Reshaping an antibody's contacts with a DUF952 protein

The target is a bacterial DUF952 domain-containing protein: MLLDIYKILTIEQWEKAQETGQVKVPLDEKDGFIHLSTATQLAATLSFFFEDCETLILLELKQQEFKETLIFEAPSPKDTRNSPFPHLYAPLNIAQVSKVWEIERGAFLLPKEILLKAEHS

The starting binder is an antibody Fv: VH: EVQLVQSGAEVKKPGESLKISCKGSGYTFTKFPMGWVRQMPGKGLEWMGYIFVSNDVTRYSEKFKVQVTISADKSISTAYLQWSSLKASDTAMYYCARLEVGEFYSLVMDVWGQGTLVTVSS VL: DIVMTQTPLSLSVTPGQPASISCRSSQSFVNPFGVSFVHWYLQKPGQSPQLLIYEVSNRASGVPDRFSGSGSGTDFTLKISRVEAEDVGVYYCMQTFYGEYTFGQGTKVEIK

The predicted pose of the binder on its target:
């Protein structure tokens, strides 16, 4: 099953990733896997984990390169989102990024393309 | 043919260390996680945890995460389950199982080892 | 922890008759695909467990079509349309929805 998956970064994290070739985020390094989201999960993820950020970077990934290392797991039984999220058990290289958006906190408006995918999933 | 061959049965005393092995063959070892399952005598199956062999990341059940160490040696296609100090309550059958990613990105144990019986008694 | 509760815990079946095993989870498993991460394993006497059904209803390779799985939400069922002698053993459901994976208690199926 192919699925569009996304990574949310701060501007500083994206700038660093472009310098090193890999996306690295402290939470991902602590947990041992890359935290990702589907289109339908983005609004909740932005609300719960990025409230204090003015501007964010949204990455769309080429998921065909992740078949064997991408699994869906719920973060915790206590998490109110109550849905499994995609976790990547491999490095995330910037070559695997297909699209990049800059989104603003004030109205964390998801690109229309992503909203349409979320409605049809 | 995909096979998982586990090390032989063990008889140990409380306080001793133990490392049991699971050797994979017939597939690319680094492309599949390896899980471990305990079955106490006459009881059901218990999930212990797994290792993503590709990057050596381990995930443990809370019950077992301070009890055992899961590791792998990619060069010999072998995963390990290890105790630093065995207890009588560790007496059980221990299975390794290859994890495959399902159609909807869940983990499933598609190939199992034959099991290693560990007996811990004074 | 997610508790997976199987009923019945033991089942005696006349050969050729159907069997049905229920597995109930303590929480719902709705993923973005609408598919629950509930799997079924069979442990035949003296053998290692084997994968029977994955992701609710998909049969593993080599599993006869008399085995079927269904369910949604918190309720999942394994059915055997006609039980054969080779089907004896203990059936376990398992969830892999949360990182703390859990098995049901097992259902022992015997031929009477």
């Amino acid at each position: 099953m192919l699925l569009d998956i996304y990574k949310i970064l701060t501007i500083e994290q994206w700038e660093k990733a472009q310098e090193t070739g890999q996306v690295k985020v402290p939470l991902d390094e602590k947990d041992g896997f890359i935290h990702l989201s589907t289109a339908t999960q983005l609004a909740a993820t932005l609300s719960f984990f990025f409230e204090d950020c003015e501007t964010l970077i949204l990455l769309e990934l080429k998921q065909q390169e992740f078949k064997e290392t991408l699994i869906f797991e719920a973060p915790s039984p206590k998490d109110t989102r109550n849905s499994p999220f995609p976790h990547l058990y491999a490095p995330l290289n910037i070559a695997q990024v297909s699209k990049v958006w800059e989104i603003e906190r004030g109205a964390f408006l998801l690109p229309k393309e992503i909203l349409l995918k979320a409605e049809h999933s | 043919e995909v096979q998982l061959v586990q090390s032989g049965a063990e008889v140990k005393k409380p306080g001793e260390s133990l490392k049991i092995s699971c050797k994979g063959s017939g597939y690319t070892f680094t492309k599949f996680p390896m899980g471990w399952v305990r079955q106490m005598p006459g009881k059901g199956l218990e999930w212990m945890g797994y290792i993503f062999v590709s990057n050596d990341v381990t995930r443990y059940s809370e019950k077992f995460k301070v009890q055992v160490t899961i590791s792998a040696d990619k060069s010999i296609s072998t995963a390990y389950l290890q105790w630093s100090s065995l207890k009588a309550s560790d007496t059980a059958m221990y299975y390794c199982a290859r994890l495959e990613v399902g159609e909807f990105y869940s983990l499933v144990m598609d190939v199992w080892g034959q099991g290693t019986l560990v007996t811990v008694s004074s | 922890d997610i508790v997976m509760t199987q009923t019945p815990l033991s089942l005696s079946v006349t050969p050729g008759q159907p069997a049905s095993i229920s597995c109930r989870s303590s929480q719902s498993f709705v993923n973005p695909f609408g598919v629950s991460f509930v799997h079924w394993y069979l442990q035949k006497p003296g053998q290692s467990p084997q994968l029977l059904i994955y992701e609710v209803s998909n049969r593993a390779s080599g599993v006869p079509d008399r085995f079927s799985g269904s369910g949604s939400g918190t309720d999942f069922t394994l059915k055997i349309s006609r039980v054969e002698a080779e089907d004896v053993g203990v059936y376990y459901c398992m969830q892999t929805f949360y990182g703390e994976y859990t098995f049901g208690q097992g259902t022992k199926v015997e031929i009477k």

The site centres on target E68 to P77, including the strand L70 to E73, with nearby loops around G32, P84 and Y89. Binder residues are marked heavy or light and numbered sequentially along each chain. All structures and outcomes here are model predictions, and experiments might show something different. Each variant is compared with the parent sequence, the best design up to that point.

Is heavy L107->M harmful or helpful?

Prediction: Neither, apparently. Leucine and methionine both rest against target I71, which seems to accept either hydrophobic side chain. A new backbone hydrogen bond between heavy E103 and target M1 brings no evident benefit, and the parent sequence stays.

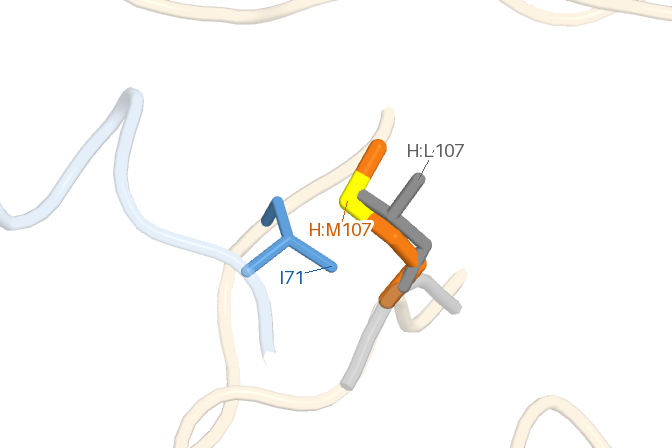
Heavy L107->M beside target I71, with the old side chain gray, the new one orange and the target blue. These views use one predicted model apiece and draw its polar contacts as dashes; the text goes by what most predictions agree on, which may be fewer bonds.

Do heavy V101->I and light F97->M together weaken the interaction?

Prediction: No, the modelled interaction tightens. Heavy I101 meets target E68 and I71 as valine does, with one more carbon to bury. Light M97 keeps a backbone hydrogen bond with target A74 but gives up phenylalanine's packing against A74, S83 and P84. Elsewhere, heavy F52 reaches target T69. A snugger fit may explain the gain, though neither swap is isolated. Both are carried forward.

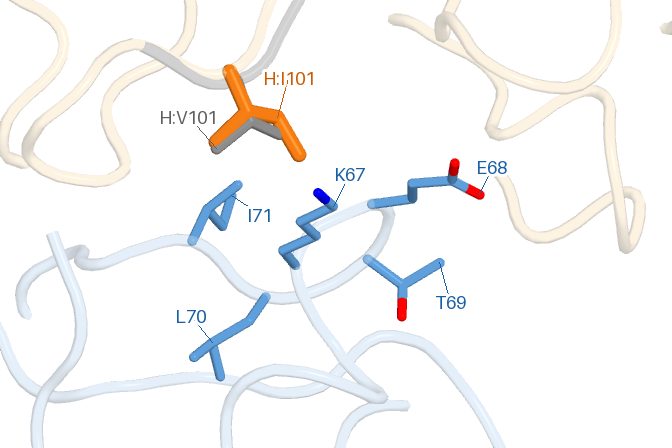
Heavy V101->I beside target K67 to I71.

Does heavy Y105->V reduce the binder's affinity?

Prediction: Yes, it reduces the expected affinity. The tyrosine lies across target L70, I71 and F72, hydrogen bonds to M1 and Q63, and pairs its backbone with that of F72. Valine holds no lasting contact, probably because it is too short to span this strand. The tyrosine stays.

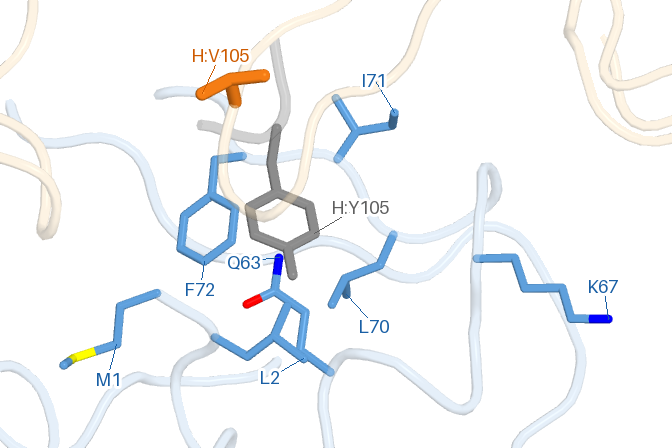
Heavy Y105->V with target M1, Q63 and L70 to F72.

Would heavy N55->V and I101->V, with light P32->K and M97->F, count as affinity maturing?

Prediction: No, computed affinity stays about flat. Two swaps restore starting residues, and light F97 again touches target A74 and P84. Heavy V55 trades a hydrogen bond to the target Y89 backbone for contact with A90, while light K32 leaves target F72 and reaches T40. These two new residues may offset the reversions. None of the swaps is kept.

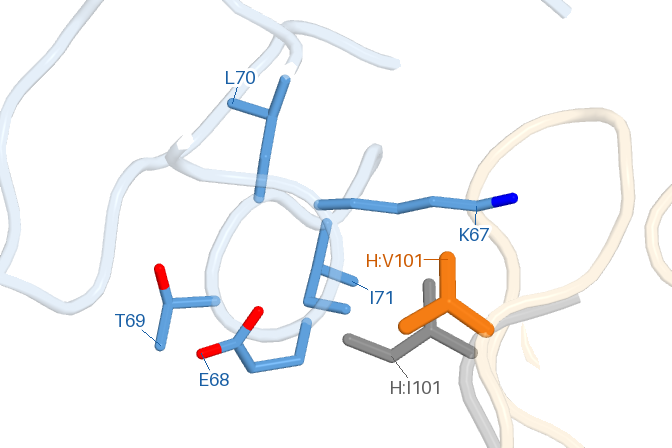
Heavy I101->V beside target K67 to I71.

What are heavy F52->V and F104->W, with light F37->E and Y98->Q, likely to do to binding?

Prediction: Likely diminish it greatly, and the variant cannot be placed reliably on the target. In the parent sequence, heavy F52 covers target T69 and Y89, heavy F104 meets target M1, light F37 lies against target F72 and P84, and light Y98 touches target A74, S76 and P77. Losing aromatic surface and putting a charge beside nonpolar residues are plausible costs, but the blame cannot be divided. The variant is dropped.

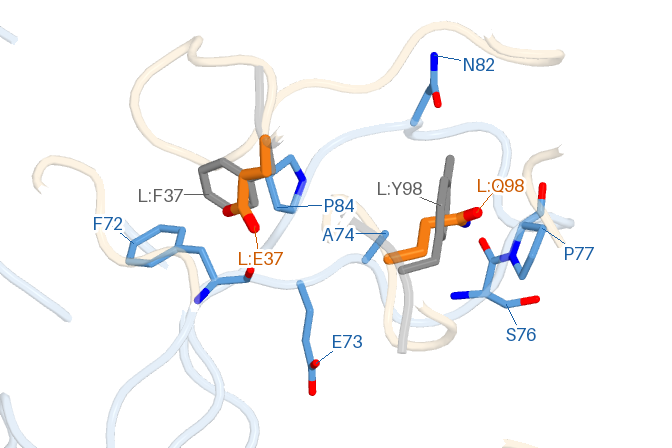
Light Y98->Q and F37->E with target F72, A74, P77 and P84.

Are heavy Y50->R, R59->I and E103->M, with light F37->W, harmful or helpful?

Prediction: Harmful, apparently. Heavy R50 forms a salt bridge with target E73, which the tyrosine only grazes. However, heavy I59 loses arginine's hydrogen bond to the target D31 backbone and its packing against F33 and Y89. Heavy M103 remains peripheral, and light W37 retains target F72 and P84. The losses may outweigh the new charge pair, and the parent sequence stands.

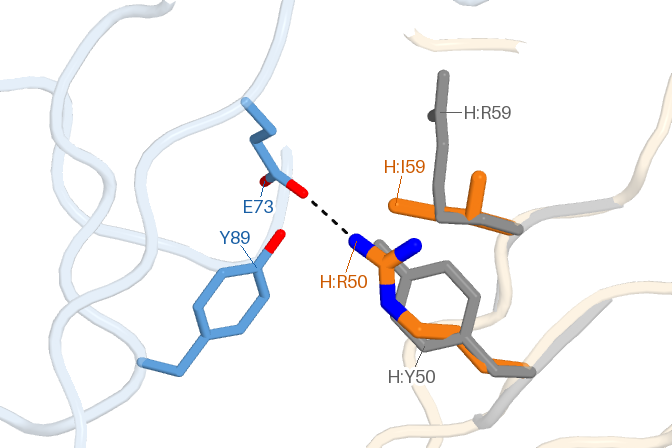
Heavy R59->I and Y50->R with target E73 and Y89.

Does light Y98->S weaken the interaction?

Prediction: No, it is expected to tighten. Tyrosine touches target A74, S76 and P77 and hydrogen bonds to N82, whereas serine only brushes A74 and N82. These local losses do not explain the gain. The smaller residue may let the binder settle differently, since heavy Y50 now hydrogen bonds to target E73 and Y89. The swap joins the parent sequence.

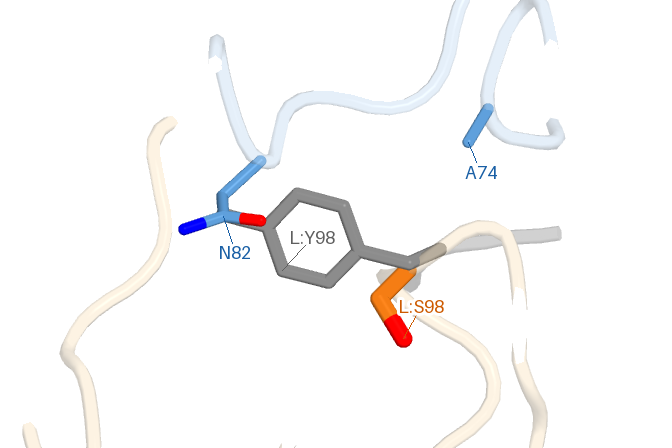
Light Y98->S with target A74 and N82.

Does light N31->H reduce affinity for the target?

Prediction: Yes, computed affinity falls. Histidine presses against target P84, which asparagine hardly reaches. Elsewhere, heavy K31 loses its salt bridge with target E68 and heavy Y50 its hydrogen bond to target E73. The added bulk may shift the binder at the heavy chain's expense, and the asparagine is retained.

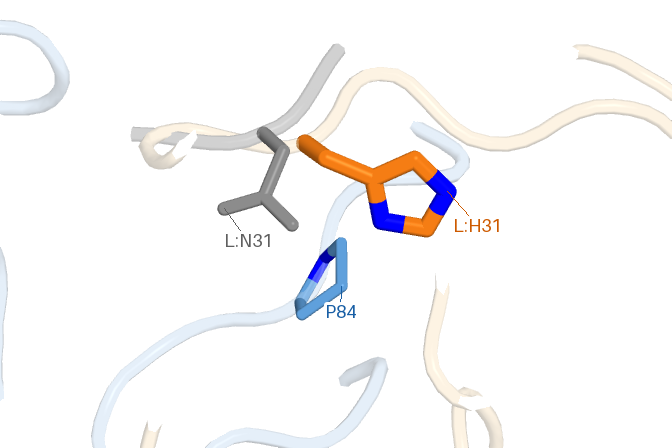
Light N31->H beside target P84.

Would heavy K31->G, V57->I, L99->Q and F104->N mature affinity?

Prediction: No, they sharply erode the modelled affinity. Heavy G31 cannot form lysine's salt bridge with target E68, and heavy N104 loses phenylalanine's contact with target M1. Heavy I57 keeps target Y89 but leaves G32. Heavy position 99 has no stable target contact either way, so any effect there is probably indirect. The lost charge pair and packing are reasonable suspects, and the set is discarded.

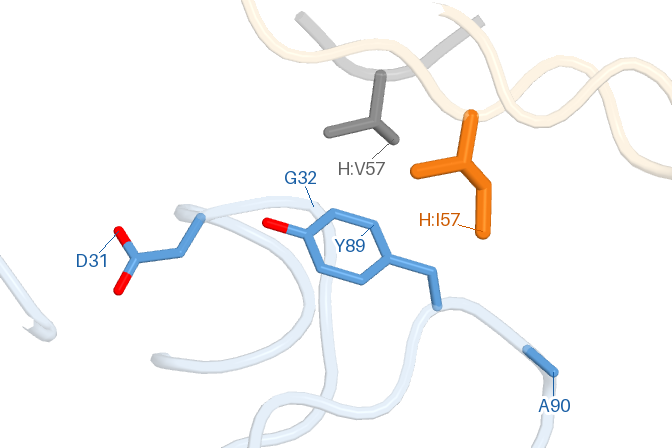
Heavy V57->I with target D31, G32, Y89 and A90.

What are heavy R59->F and F104->Y likely to do to binding?

Prediction: Likely diminish it severely, leaving no trustworthy bound structure. In the parent sequence, heavy R59 pairs with target E73 and hydrogen bonds to the A74 backbone, and a phenylalanine side chain can do neither. Heavy Y104 adds a hydroxyl to a ring that meets target M1. Losing the arginine seems the larger chemical change, but the two are not separated. Neither is kept.

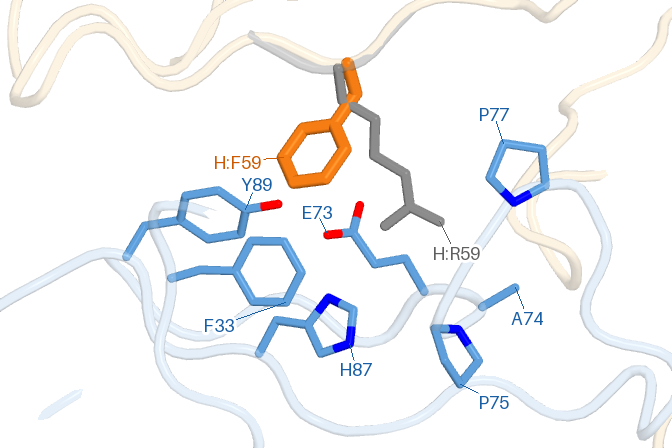
Heavy R59->F with target F33, E73, A74 and Y89.

Is heavy L107->Y with light S98->P harmful or helpful?

Prediction: Very harmful, apparently, and the new contacts are too uncertain to read. Tyrosine may crowd target I71, where leucine and methionine both fit. Light S98 scarcely touches the target, but proline restricts the backbone and could distort the loop beside target A74. The parent sequence is unchanged.

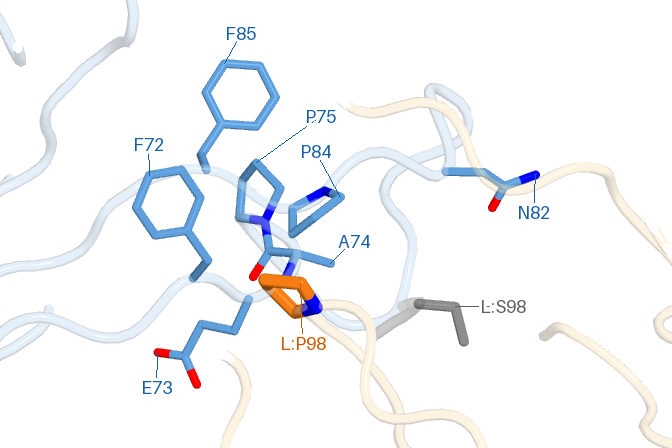
Light S98->P with target F72 to P75 and N82.

Do heavy K31->Y and Y50->N, with light S98->G and G99->E, weaken the interaction?

Prediction: Yes, the computed interaction is far weaker, with no dependable placement of the binder. The heavy swaps remove the lysine paired with target E68 and the tyrosine bonded to target E73 and Y89. Both light positions make only glancing contact beforehand, but glycine may loosen their loop, and glutamate may be repelled by target E73. The variant is set aside.

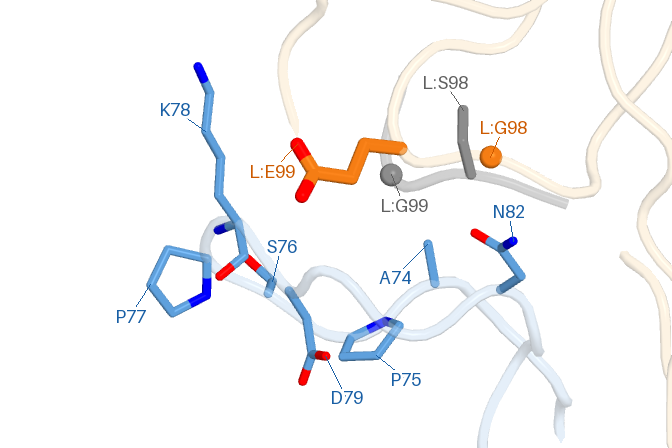
Light G99->E and S98->G with target A74 to D79 and N82.

Does heavy Y50->K reduce the binder's affinity?

Prediction: Yes, expected affinity drops steeply. Lysine gains a salt bridge with target E73 in place of tyrosine's hydrogen bonds to E73 and Y89. Meanwhile, heavy V57 leaves target Y89, and heavy R59 loses its packing against target E73 and its bond to A74. The charge pair seems unable to repay that disturbance, so the swap is not kept here.

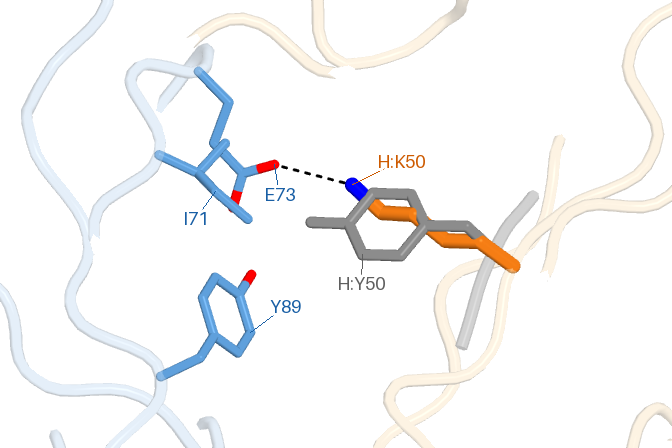
Heavy Y50->K with target I71, E73 and Y89.

Would heavy Y50->K, N55->Y and V57->I, with light G99->I, be an affinity-maturing change?

Prediction: Yes, modelled affinity rises greatly. Heavy K50 pairs with target E73 and also bonds to and lies against Y89. Heavy Y55 covers target T69, A90 and P91, whereas asparagine makes little contact, and heavy I57 exchanges target G32 for A90 while holding Y89. Light I99, replacing a barely engaged glycine, fits against target F33, E73 and P75 and forms a backbone hydrogen bond with A74. Heavy R59 moves from target E73 to D31 and F33.

Since the lysine alone is strongly unfavorable, the gain depends on one or more of its companions. Their added packing plausibly supports an arrangement in which lysine takes over the salt bridge from arginine. All four swaps are carried forward.

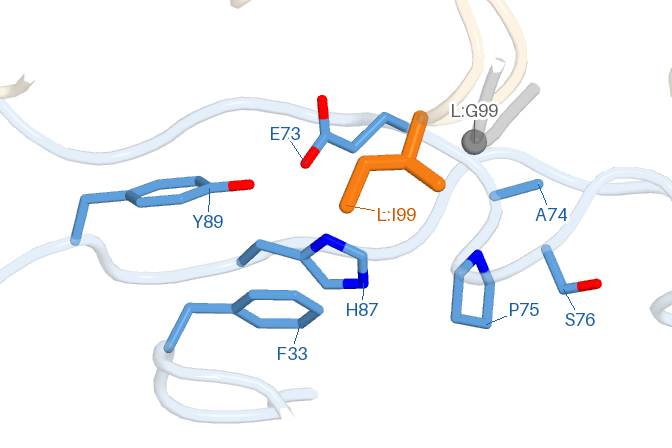
Light G99->I with target F33, E73, A74 and P75.

What are heavy F52->L and light F33->W likely to do to binding?

Prediction: Likely diminish it. Heavy L52 keeps target I71 and Y89 but loses T69, and heavy I57 slips off target A90. Light W33 adds target M1 to its contacts with L3 and F72. Thinner packing by the heavy chain may outweigh that addition, although either swap could be responsible. Both phenylalanines stay.

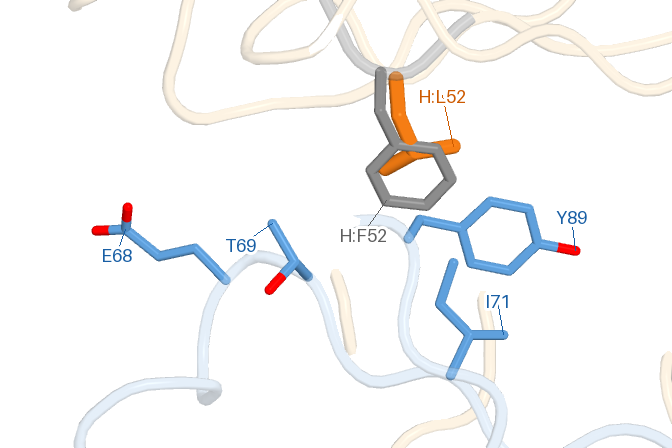
Heavy F52->L with target E68, T69, I71 and Y89.

Is light P32->R harmful or helpful?

Prediction: Harmful, apparently. Arginine reaches target L3 and hydrogen bonds to S121, but gives up proline's contact with F72. Light F33 also loses target L3 and F72, and light F29 loses target P84. Lysine is tolerated here in an earlier combination, so disruption of the neighboring rings is a likelier cause than positive charge itself. The proline stays.

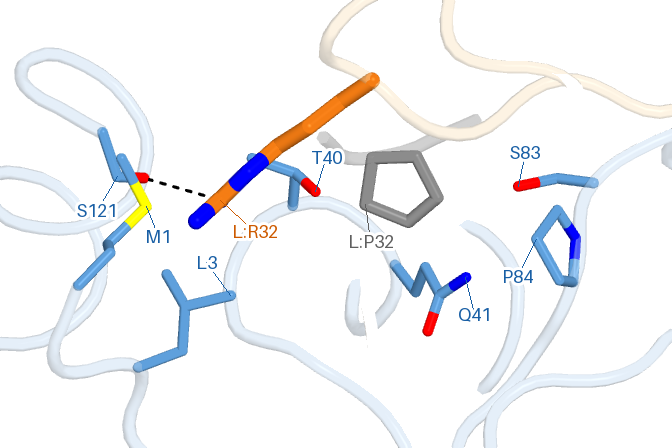
Light P32->R with target L3, P84 and S121.

The best design carries heavy Y50->K, N55->Y, V57->I and V101->I with light F97->M, Y98->S and G99->I. Its interface is confidently modelled, and it is predicted to bind far better than the start: VH: EVQLVQSGAEVKKPGESLKISCKGSGYTFTKFPMGWVRQMPGKGLEWMGKIFVSYDITRYSEKFKVQVTISADKSISTAYLQWSSLKASDTAMYYCARLEIGEFYSLVMDVWGQGTLVTVSS VL: DIVMTQTPLSLSVTPGQPASISCRSSQSFVNPFGVSFVHWYLQKPGQSPQLLIYEVSNRASGVPDRFSGSGSGTDFTLKISRVEAEDVGVYYCMQTMSIEYTFGQGTKVEIK

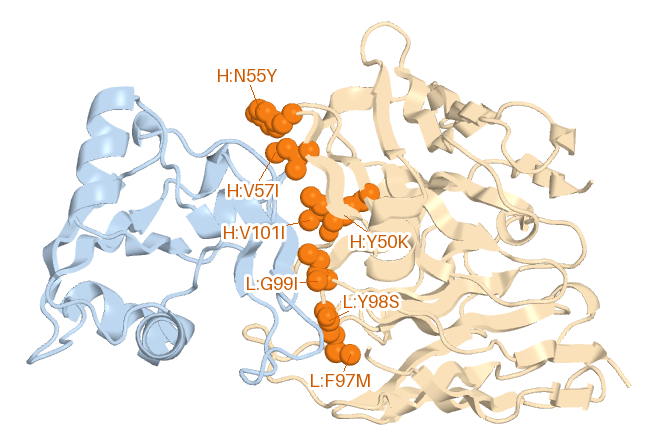
The whole final complex, with the target pale blue, the binder pale orange and side chains that differ from the start as orange spheres.

For this target, the predictions favor broad hydrophobic cover of the central strand, secured by backbone hydrogen bonds. That means a large aromatic at heavy 105, aliphatic side chains at heavy 101 and 107 against target I71, and light P32, F33 and F37 around target F72. Near target Y89 to P91, they favor aromatics at heavy 52 and 55 with isoleucine at heavy 57. Beside target A74, they favor a small serine at light 98 and, as part of a combination, isoleucine at light 99.

Among the polar residues, the predictions favor keeping heavy K31 near target E68, retaining heavy R59, and giving target E73 a partner at heavy 50, either tyrosine or lysine with its accompanying packing swaps. They disfavor that lysine alone, shrinking heavy 105 to valine, and enlarging light 31 or 32 in ways that gain a local contact while displacing others.